# An antibody Fv against a Paenibacillaceae glutaredoxin

A phenylalanine lies between the two active-site cysteines of this Paenibacillaceae glutaredoxin, offering an aromatic ring to the antibody's heavy chain. Every structure and binding effect described here is computed by a structure prediction model, and none is measured.

Target: MAVPQKVILWGRNGCSFCDNVKSVLAAHDYPYEWIDVEGKDVLRDVLEVKYGSRLIPVVEIGGEGKFEALLHTELDRLESFLKAE

Starting Fv: VH: EVQLVESGGGLVQPGRSLRLSCAASGFTSGVDFSHWVRQAPGKGLEWVSGITDDGSYTGYADSVKGRFIISRDNAKNSLHLQMNSLRVEDTALYYCAKYELTRPSSSSSLSPEYTVVWGQGTTVTVSS VL: QSVLTQPPSVSGAPGQRVTISCTGSSSNIGGGDFVHWYQQLPGTAPKLLIYDNSKRPSGVPDRFSGSKSGTSASLAITGLQAEDEADYYCQSFDRSTRTYVFGGGTRLTVL

Computed backbone of the complex, before any changes:
């Protein structure tokens, strides 16, 4: 059995690019975890430490301690991932 | 496209205050960092202060901490810098700048485009 | 002064390659914070030249490139042209102070 890939979306309400990502995931019926960074710079610090930027949206894909990130300018790769699943 | 216009500069005596404003026109995504950057005559760029789109981060260069206050009004698309207890060394051209994600040129692209927009600056001169 | 160190000046002849260094520390470039580069032509506002270490915004020619290694970043300009004469600044975030920082700037002269 293949290990399920988790999708984690970091964003905030009022972010139209975050909404676009949610719409794409919903269109593929792909579950995801939502991390709301609104008003919580400590959560943006996590993105800065891990990936070098605190801009949103950020999509993490993986499981069992192995995650890759699609940063805000790399989100076109999400559709490639979803097609492969 | 976003355009930025700074205002509020002028000639003031040391110890006085000024308030700078930066008005944004055009479409904004609401996903940005807004900054004040200054440049003294003949000198390089100095980051002064910054604020995230939701205000969760505010930061100040050590040279201005405790004297300057950054704020933003998202309903009016404006950025402000309250400058108190001004010193001669605060004399500079003050730029506002926005690191902004914008809608991609291709309607099928999920990825925003990254840009940085600068105003043309407003001059602050602190002298007796 | 500046947390990020750049040479004050560099020069090159038309058609040549020049590089501009930007040296930081483990609390910024060395810690993984992205490096951005700005070009400032005389009498104008700065403009974004390179973002996220090595990416070029639309409209920036491919003769401009960025790279980073360890605690340092580098801007390379090939096929040098007269209009490249400008001041160049690197920028990153410093985690220890939680501030954005510019390099001191490098003036490029085209001979």
């Amino acid at each position: 059995m293949a290990v399920p890939q988790k999708v984690i979306l970091w964003g905030r309400n009022g972010c139209s690019f975050c909404d676009n990502v949610k719409s794409v995931l919903a269109a593929h019926d792909y579950p995801y975890e939502w991390i709301d960074v609104e008003g919580k710079d400590v959560l943006r610090d996590v993105l800065e430490v891990k990936y070098g930027s605190r801009l949103i949206p950020v999509v993490e894909i993986g499981g069992e301690g192995k995650f890759e990130a699609l940063l805000h300018t790399e989100l076109d790769r999400l559709e490639s991932f979803l097609k492969a699943e | 496209e976003v355009q930025l216009v700074e205002s509020g500069g002028g000639l003031v005596q040391p110890g006085r205050s000024l308030r700078l404003s930066c008005a944004a026109s055009g479409f904004t995504s609401g996903v940005d960092f807004s900054h004040w950057v200054r440049q003294a005559p003949g000198k390089g760029l100095e980051w002064v202060s910054g604020i995230t789109d939701d205000g969760s981060y505010t930061g100040y260069a050590d040279s201005v901490k405790g004297r300057f206050i950054i704020s933003r009004d998202n309903a009016k698309n404006s950025l402000h810098l309250q400058m108190n207890s001004l010193r001669v060394e605060d004399t500079a051209l003050y730029y506002c700048a926005k690191y902004e994600l914008t809608r991609p040129s291709s309607s099928s692209s999920l990825s925003p485009e990254y840009t940085v927009v600068w105003g043309q600056g407003t001059t602050v001169t602190v002298s007796s | 002064q500046s947390v990020l160190t750049q040479p004050p000046s560099v020069s090159g002849a038309p058609g040549q390659r020049v590089t501009i260094s930007c040296t930081g520390s483990s609390s910024n470039i060395g810690g993984g914070d992205f490096v951005h580069w700005y070009q400032q032509l005389p009498g104008t506002a700065p403009k974004l030249l390179i973002y996220d270490n090595s990416k070029r915004p639309s409209g920036v020619p491919d003769r401009f490139s960025g790279s980073k290694s360890g605690t340092s970043a580098s801007l390379a300009i090939t096929g040098l042209q007269a209009e490249d004469e400008a001041d160049y600044y690197c920028q990153s975030f410093d985690r220890s102070t939680r501030t954005y920082v510019f390099g001191g700037g490098t003036r490029l002269t085209v001979l």

Numbering is sequential along each chain. Antibody residues are marked heavy or light; unmarked residues, such as that phenylalanine, Phe17, belong to the target. Each mutant is built on the current lead, initially the starting Fv.

## The Phe17 face and its polar borders

Heavy Ser29Met + Asp53Gln alters a CDR-H1 serine resting on Phe17 and a CDR-H2 aspartate salt-bridged to Arg12 and Arg44. By the model's reckoning, this mutant is a far weaker binder than the current lead. It cannot be placed reliably on the target. Losing the negative charge between the arginines is a plausible cause, though the methionine may contribute.

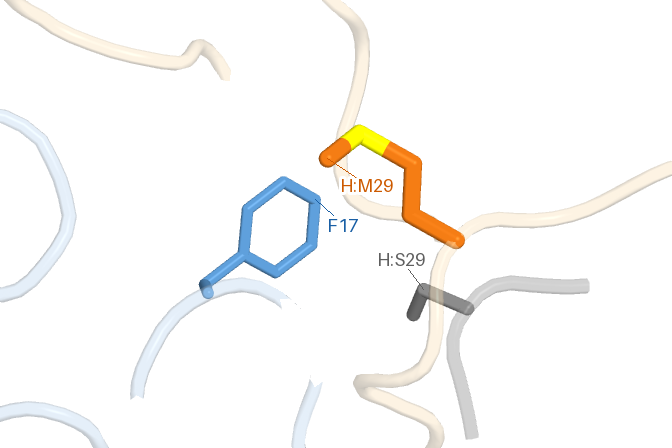
Heavy Ser29Met overlaid on the earlier pose beside Phe17, with the old side chain gray, the new one orange and the target blue. Throughout, dashed lines are the polar contacts of just the one model drawn; the text follows the consensus of the predictions, so the two can differ.

Heavy Leu101Phe + Ser111Asp changes a CDR-H3 leucine lying against Phe17 and His72, and a serine that hydrogen-bonds to the backbone of Thr73, Leu75 and Asp76. It seems from the prediction that this mutant binds far less strongly. No dependable pose emerges. Aspartate cannot donate a hydrogen bond as the hydroxyl can and may repel Asp76, while phenylalanine could crowd its neighbours.

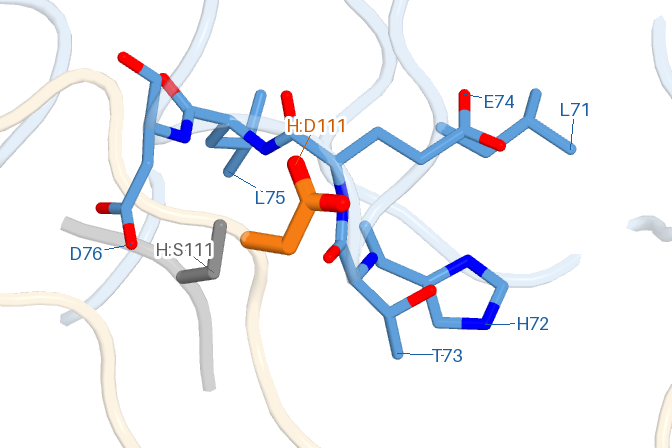
Heavy Ser111Asp overlaid on the earlier pose, along target Leu71 through Asp76.

Heavy Tyr57Trp + Leu110Gly + Tyr114Leu replaces, respectively, a tyrosine on Asp41, a leucine among Asn20, Val24, Leu75 and Leu78, and a tyrosine on Leu55. Predicted binding goes down sharply, and the pose becomes uncertain. Glycine would leave a largely hydrophobic patch between helices uncovered, although no mutation is isolated here.

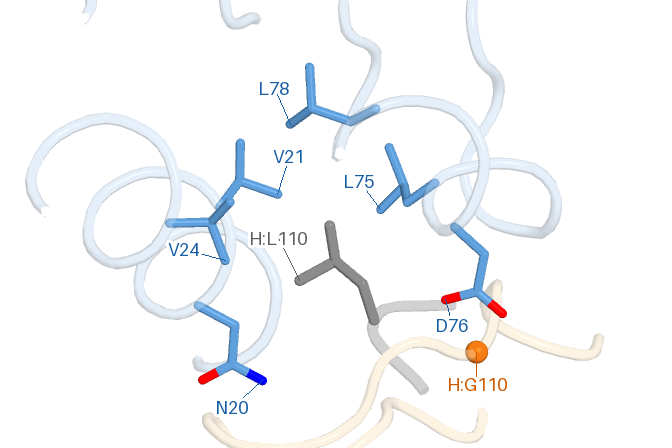
Heavy Leu110Gly overlaid on the earlier pose, near Asn20, Val24, Leu75 and Leu78.

Heavy Asp53Phe + light Phe34Tyr changes the aspartate paired with Arg12 and Arg44, and a CDR-L1 phenylalanine that touches Gly52, Ser53 and Leu71 and shares a backbone hydrogen bond with Gly52. All told, the mutant is expected to bind far more weakly. Its placement is unresolved. Both replacements of heavy Asp53 remove its charge and fare badly, which implicates the salt bridges without clearing the accompanying mutations.

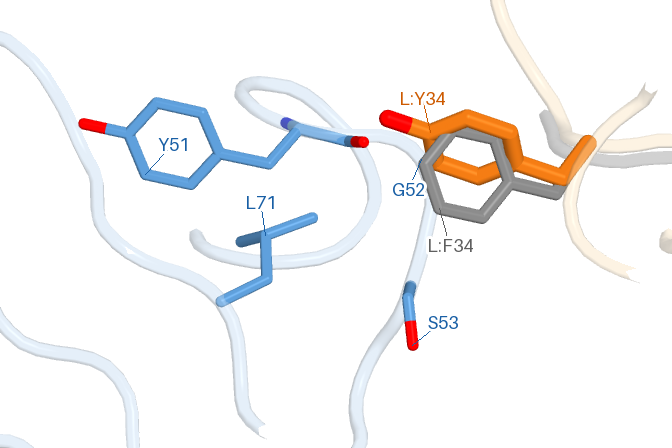
Light Phe34Tyr overlaid on the earlier pose, with target Tyr51, Gly52, Ser53 and Leu71.

## CDR-H3 around Phe17 and His72

Heavy Thr102Ile + Pro104Ile changes residues that only graze Phe17. Modelled engagement of the target wanes steeply, leaving no trustworthy pose. Such marginal contacts do not explain the drop; the proline may help shape the loop.

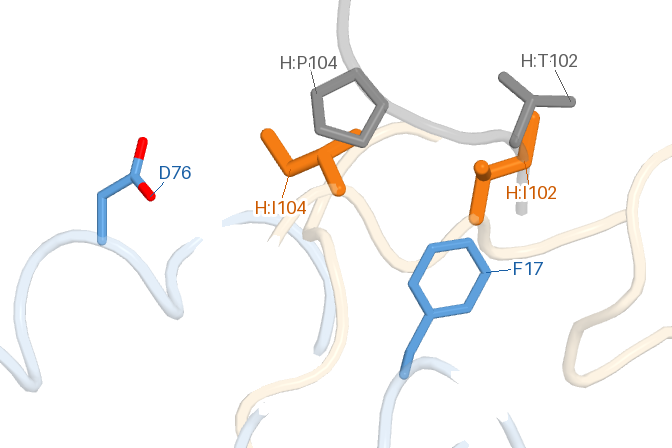
Heavy Thr102Ile + Pro104Ile overlaid on the earlier pose, with Phe17 and Asp76.

Heavy Pro112Leu + Tyr114Leu replaces the proline against Phe17 and His72 and the tyrosine against Leu55. By the model's reckoning, this mutant is a stronger binder, and it becomes the current lead. Heavy Leu112 keeps the proline's partners, heavy Leu114 only brushes Leu55, and heavy Val31 now reaches Phe17. Leucine may fit the aromatic surface better than proline or relax the backbone, but the mutations share the credit.

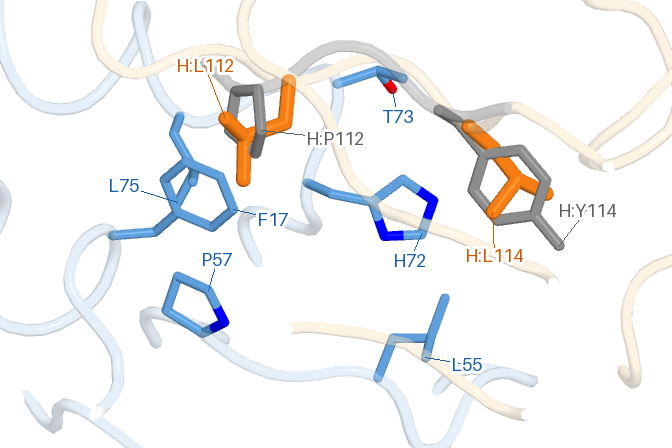
Heavy Pro112Leu + Tyr114Leu with Phe17, Leu55, Pro57 and His72.

Heavy Leu112Ile + light Asp33Trp + light Asp52Glu alters that new leucine on Phe17 and His72, an aspartate close to the like-charged Glu48, and an aspartate hydrogen-bonded to His72. It seems that this mutant binds far less strongly in the model. Without a credible pose the cause is open: isoleucine branches nearer the backbone, tryptophan is bulky, and glutamate may overshoot His72.

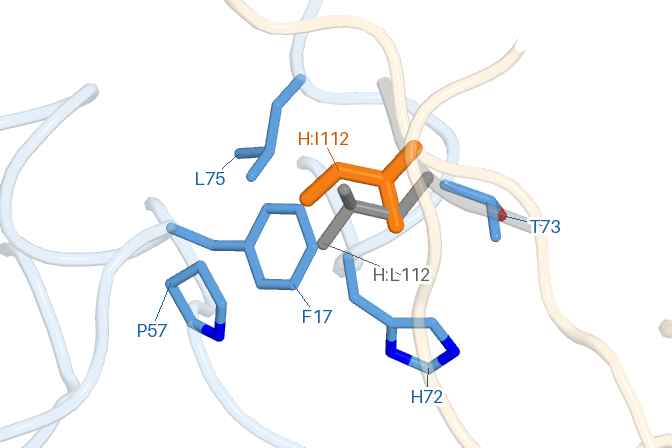
Heavy Leu112Ile beside Phe17, Pro57, His72 and Leu75.

Heavy Ser56Arg + Leu110Lys + Leu112Val changes the serine against Gly39 and Asp41, the leucine on the helical patch around Val24 and Leu75, and the leucine on Phe17 and His72. Computed binding falls a long way, with no settled pose. Burying lysine among hydrophobic side chains is probably costly. Valine also repeats isoleucine's early branching, and arginine may not fit where serine does.

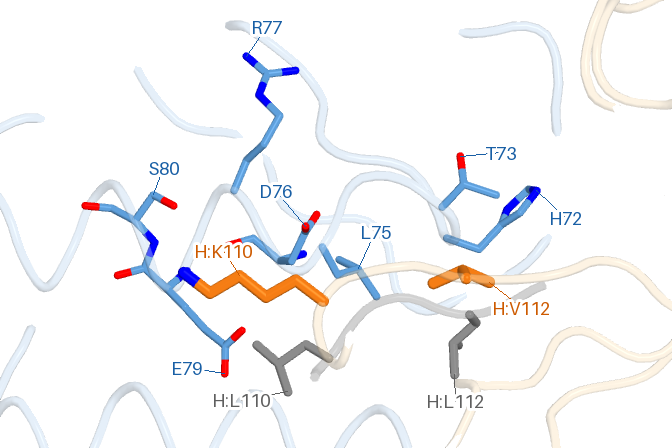
Heavy Leu110Lys + Leu112Val overlaid on the earlier pose, near His72, Leu75, Asp76 and Glu79.

## The acidic helix and the active-site loop

Heavy Thr102Val + light Arg98Lys changes the threonine skimming Phe17 and a CDR-L3 arginine that pairs with Asp41 and Asp45 near the like-charged Arg54. All told, the mutant is predicted to bind more strongly, and both mutations carry forward. Lysine keeps the salt bridges and stays near Arg54, valine still only skims Phe17, and the backbone of heavy Ser109 gains a hydrogen bond to Asn20. A subtle loop adjustment is possible, but the mutated residues' contacts do not explain the gain.

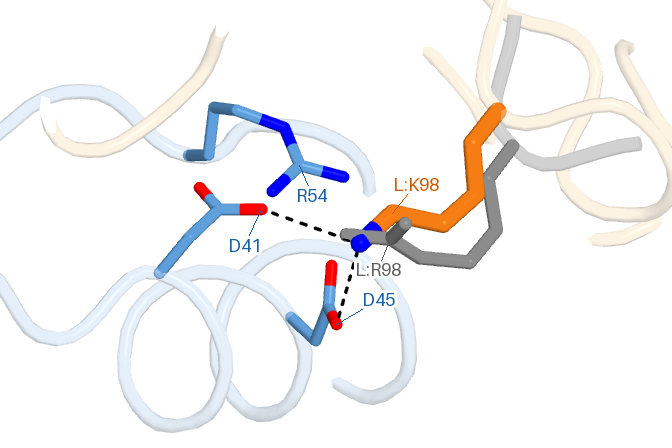
Light Arg98Lys with Asp41, Asp45 and Arg54.

Heavy Gly30Asp + heavy Phe33Asp + light Lys55Tyr replaces a glycine whose backbone hydrogen-bonds to Arg12, a phenylalanine on Arg54 and Leu55, and a lysine hydrogen-bonded to Thr73 and salt-bridged to Glu74. Predicted engagement intensifies, making this the current lead.

Heavy Asp30 keeps the Arg12 bond, lies against Cys15, and hydrogen-bonds to the backbone and side chain of Ser16. That serine begins a helix, where exposed backbone amides generally suit a carboxylate. Heavy Asp33 hardly reaches Leu55, while light Tyr55 gives up the salt bridge but both bonds to and rests on Thr73. Elsewhere, heavy Leu101 shifts from Phe17 to Leu55, heavy Ser29 and heavy Val31 lose some packing, and CDR-H3 gains hydrogen bonds to Asp76. The Ser16 bonds plausibly help outweigh the losses, though their effect is not isolated.

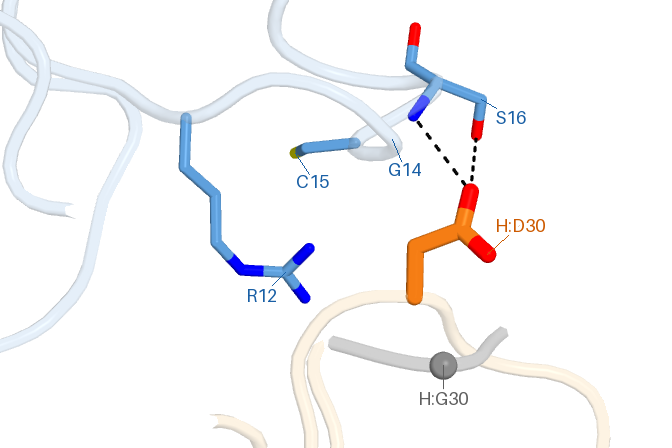
Heavy Gly30Asp with Arg12, Gly14, Cys15 and Ser16.

Heavy Ser29Thr + Thr52Ser adds a methyl group at the fringe of Phe17 and removes one from a residue with no lasting target contact. By the model's reckoning, this mutant is a weaker binder than the current lead. Neither position gains a partner, although heavy Val31 regains Cys15 and heavy Leu101 regains Phe17. The contacts leave the decline unexplained.

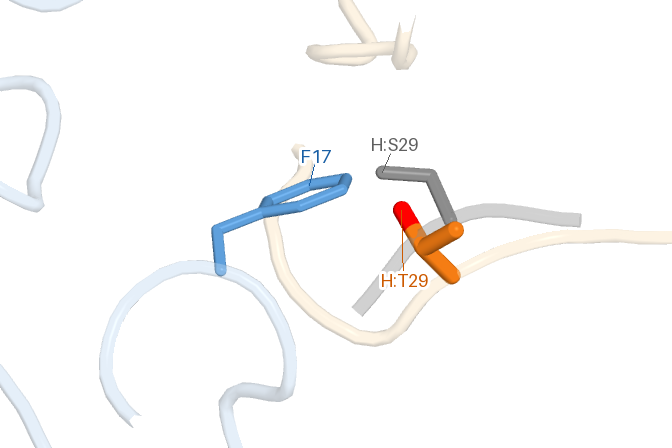
Heavy Ser29Thr beside Phe17.

## The heavy loops flanking Phe17

Heavy Leu110Gly + Leu112Pro removes the side chain covering Asn20, Val21, Val24, Leu75 and Leu78, and replaces the leucine on Phe17 and His72, which by now also shares a backbone hydrogen bond with His72. The mutant seems, as computed, to bind far less strongly, and its pose is unreliable. Proline lacks a backbone hydrogen donor, yet the starting Fv docks with it. Suspicion therefore leans toward the glycine, which accompanies a large loss both times it appears.

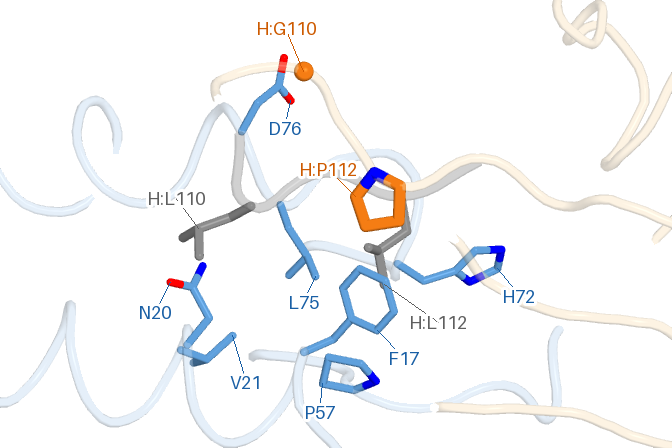
Heavy Leu110Gly + Leu112Pro with Phe17, Asn20, Val21, His72 and Leu75.

Heavy Ser29Phe + Asp30Gly enlarges the serine bordering Phe17 and reverts the aspartate that contacts Arg12, Cys15 and Ser16. Predicted binding goes down. The new ring merely brushes Ser16 and Phe17, and glycine only grazes Phe17. Heavy Val31 loses Phe17, heavy Asp54 its salt bridge to Arg44, and heavy Ser111 a hydrogen bond to Asp76. This fits an anchoring role for heavy Asp30, though the phenylalanine could itself disturb the loop.

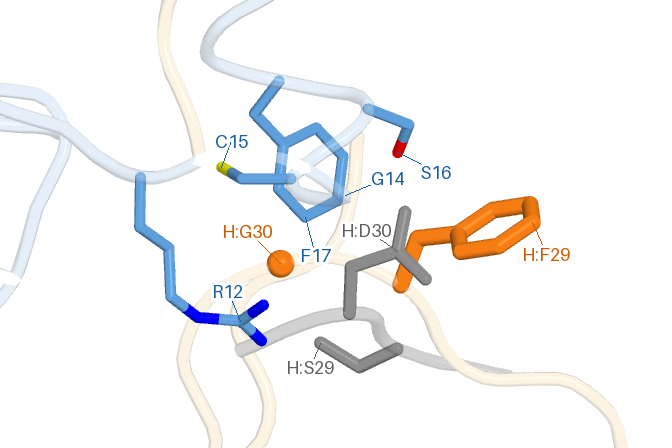
Heavy Ser29Phe + Asp30Gly with Arg12, Cys15, Ser16 and Phe17.

## CDR-H3 and the light-chain rim at Glu48

Heavy Leu112Tyr + light Asp33Ser + light Phe93Tyr changes the leucine on Phe17 and His72, the aspartate against Glu48, and a phenylalanine on Glu48 and Arg54. All told, the modelled mutant binds more weakly. Heavy Tyr112 adds contact with Pro57 and Leu75 and a hydrogen bond to the Ile56 backbone, light Ser33 hydrogen-bonds to Glu48, and light Tyr93 keeps the same partners. However, heavy Asp30 loses Arg12, heavy Val31 loses Phe17, and Arg44 switches from heavy Asp54 to heavy Asp32. The local gains may come at the expense of how CDR-H1 and CDR-H2 sit.

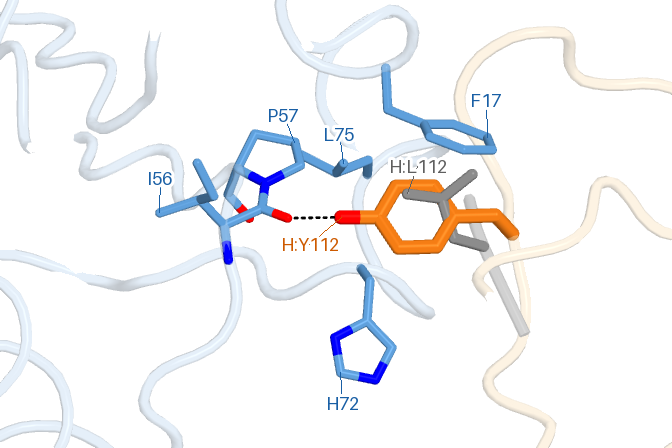
Heavy Leu112Tyr with Phe17, Ile56, Pro57, His72 and Leu75.

Heavy Arg103Pro + light Asp33Asn replaces an arginine in faint contact with Phe17 and Asn20, and the same aspartate against Glu48. Predicted engagement wanes greatly. Proline settles on Phe17 and asparagine hydrogen-bonds to Glu48, but light Arg95 loses its packing and salt bridge with Glu48. That loss, or proline strain in CDR-H3, may be responsible.

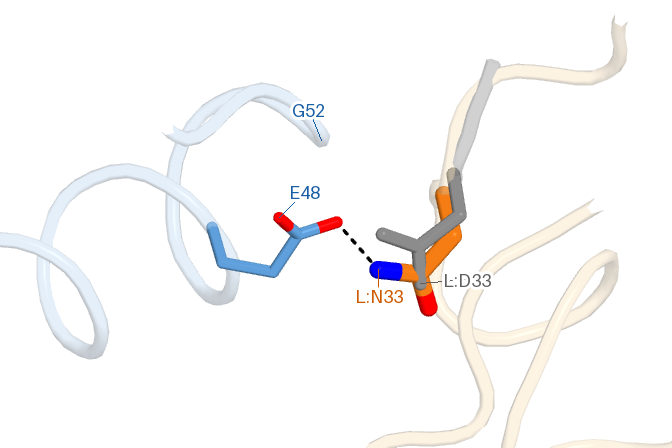
Light Asp33Asn with Glu48 and Gly52.

## The whole interface

The best design carries heavy Gly30Asp + Phe33Asp + Thr102Val + Pro112Leu + Tyr114Leu and light Lys55Tyr + Arg98Lys. It is predicted to bind far better than the starting Fv, with a confidently modelled interface.

Final Fv: VH: EVQLVESGGGLVQPGRSLRLSCAASGFTSDVDDSHWVRQAPGKGLEWVSGITDDGSYTGYADSVKGRFIISRDNAKNSLHLQMNSLRVEDTALYYCAKYELVRPSSSSSLSLELTVVWGQGTTVTVSS VL: QSVLTQPPSVSGAPGQRVTISCTGSSSNIGGGDFVHWYQQLPGTAPKLLIYDNSYRPSGVPDRFSGSKSGTSASLAITGLQAEDEADYYCQSFDRSTKTYVFGGGTRLTVL

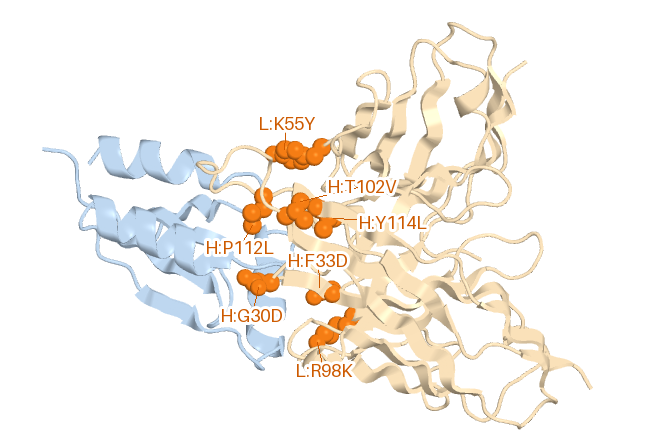
The final complex, with the target pale blue, the binder pale orange and side chains that differ from the start as orange spheres.

The predictions favor acidic side chains at heavy 30, facing Ser16, and heavy 53, between Arg12 and Arg44. In CDR-H3 they favor leucine at heavy 110 for the helical patch, a small hydrogen-bonding serine at heavy 111, and leucine at heavy 112 against Phe17 and His72. The preferred light chain presents light Lys98 to Asp41 and Asp45, light Arg95 to Glu48, and light Tyr55 to Thr73.

They argue against neutralizing heavy Asp53, placing glycine or lysine at heavy 110, using isoleucine, valine or tyrosine at heavy 112, and changing the proline pattern at heavy 103 and 104. Removing the apparent charge clash at light Asp33 brings no predicted gain in any combination tried. Because every mutant combines mutations, these single-position preferences remain inferences.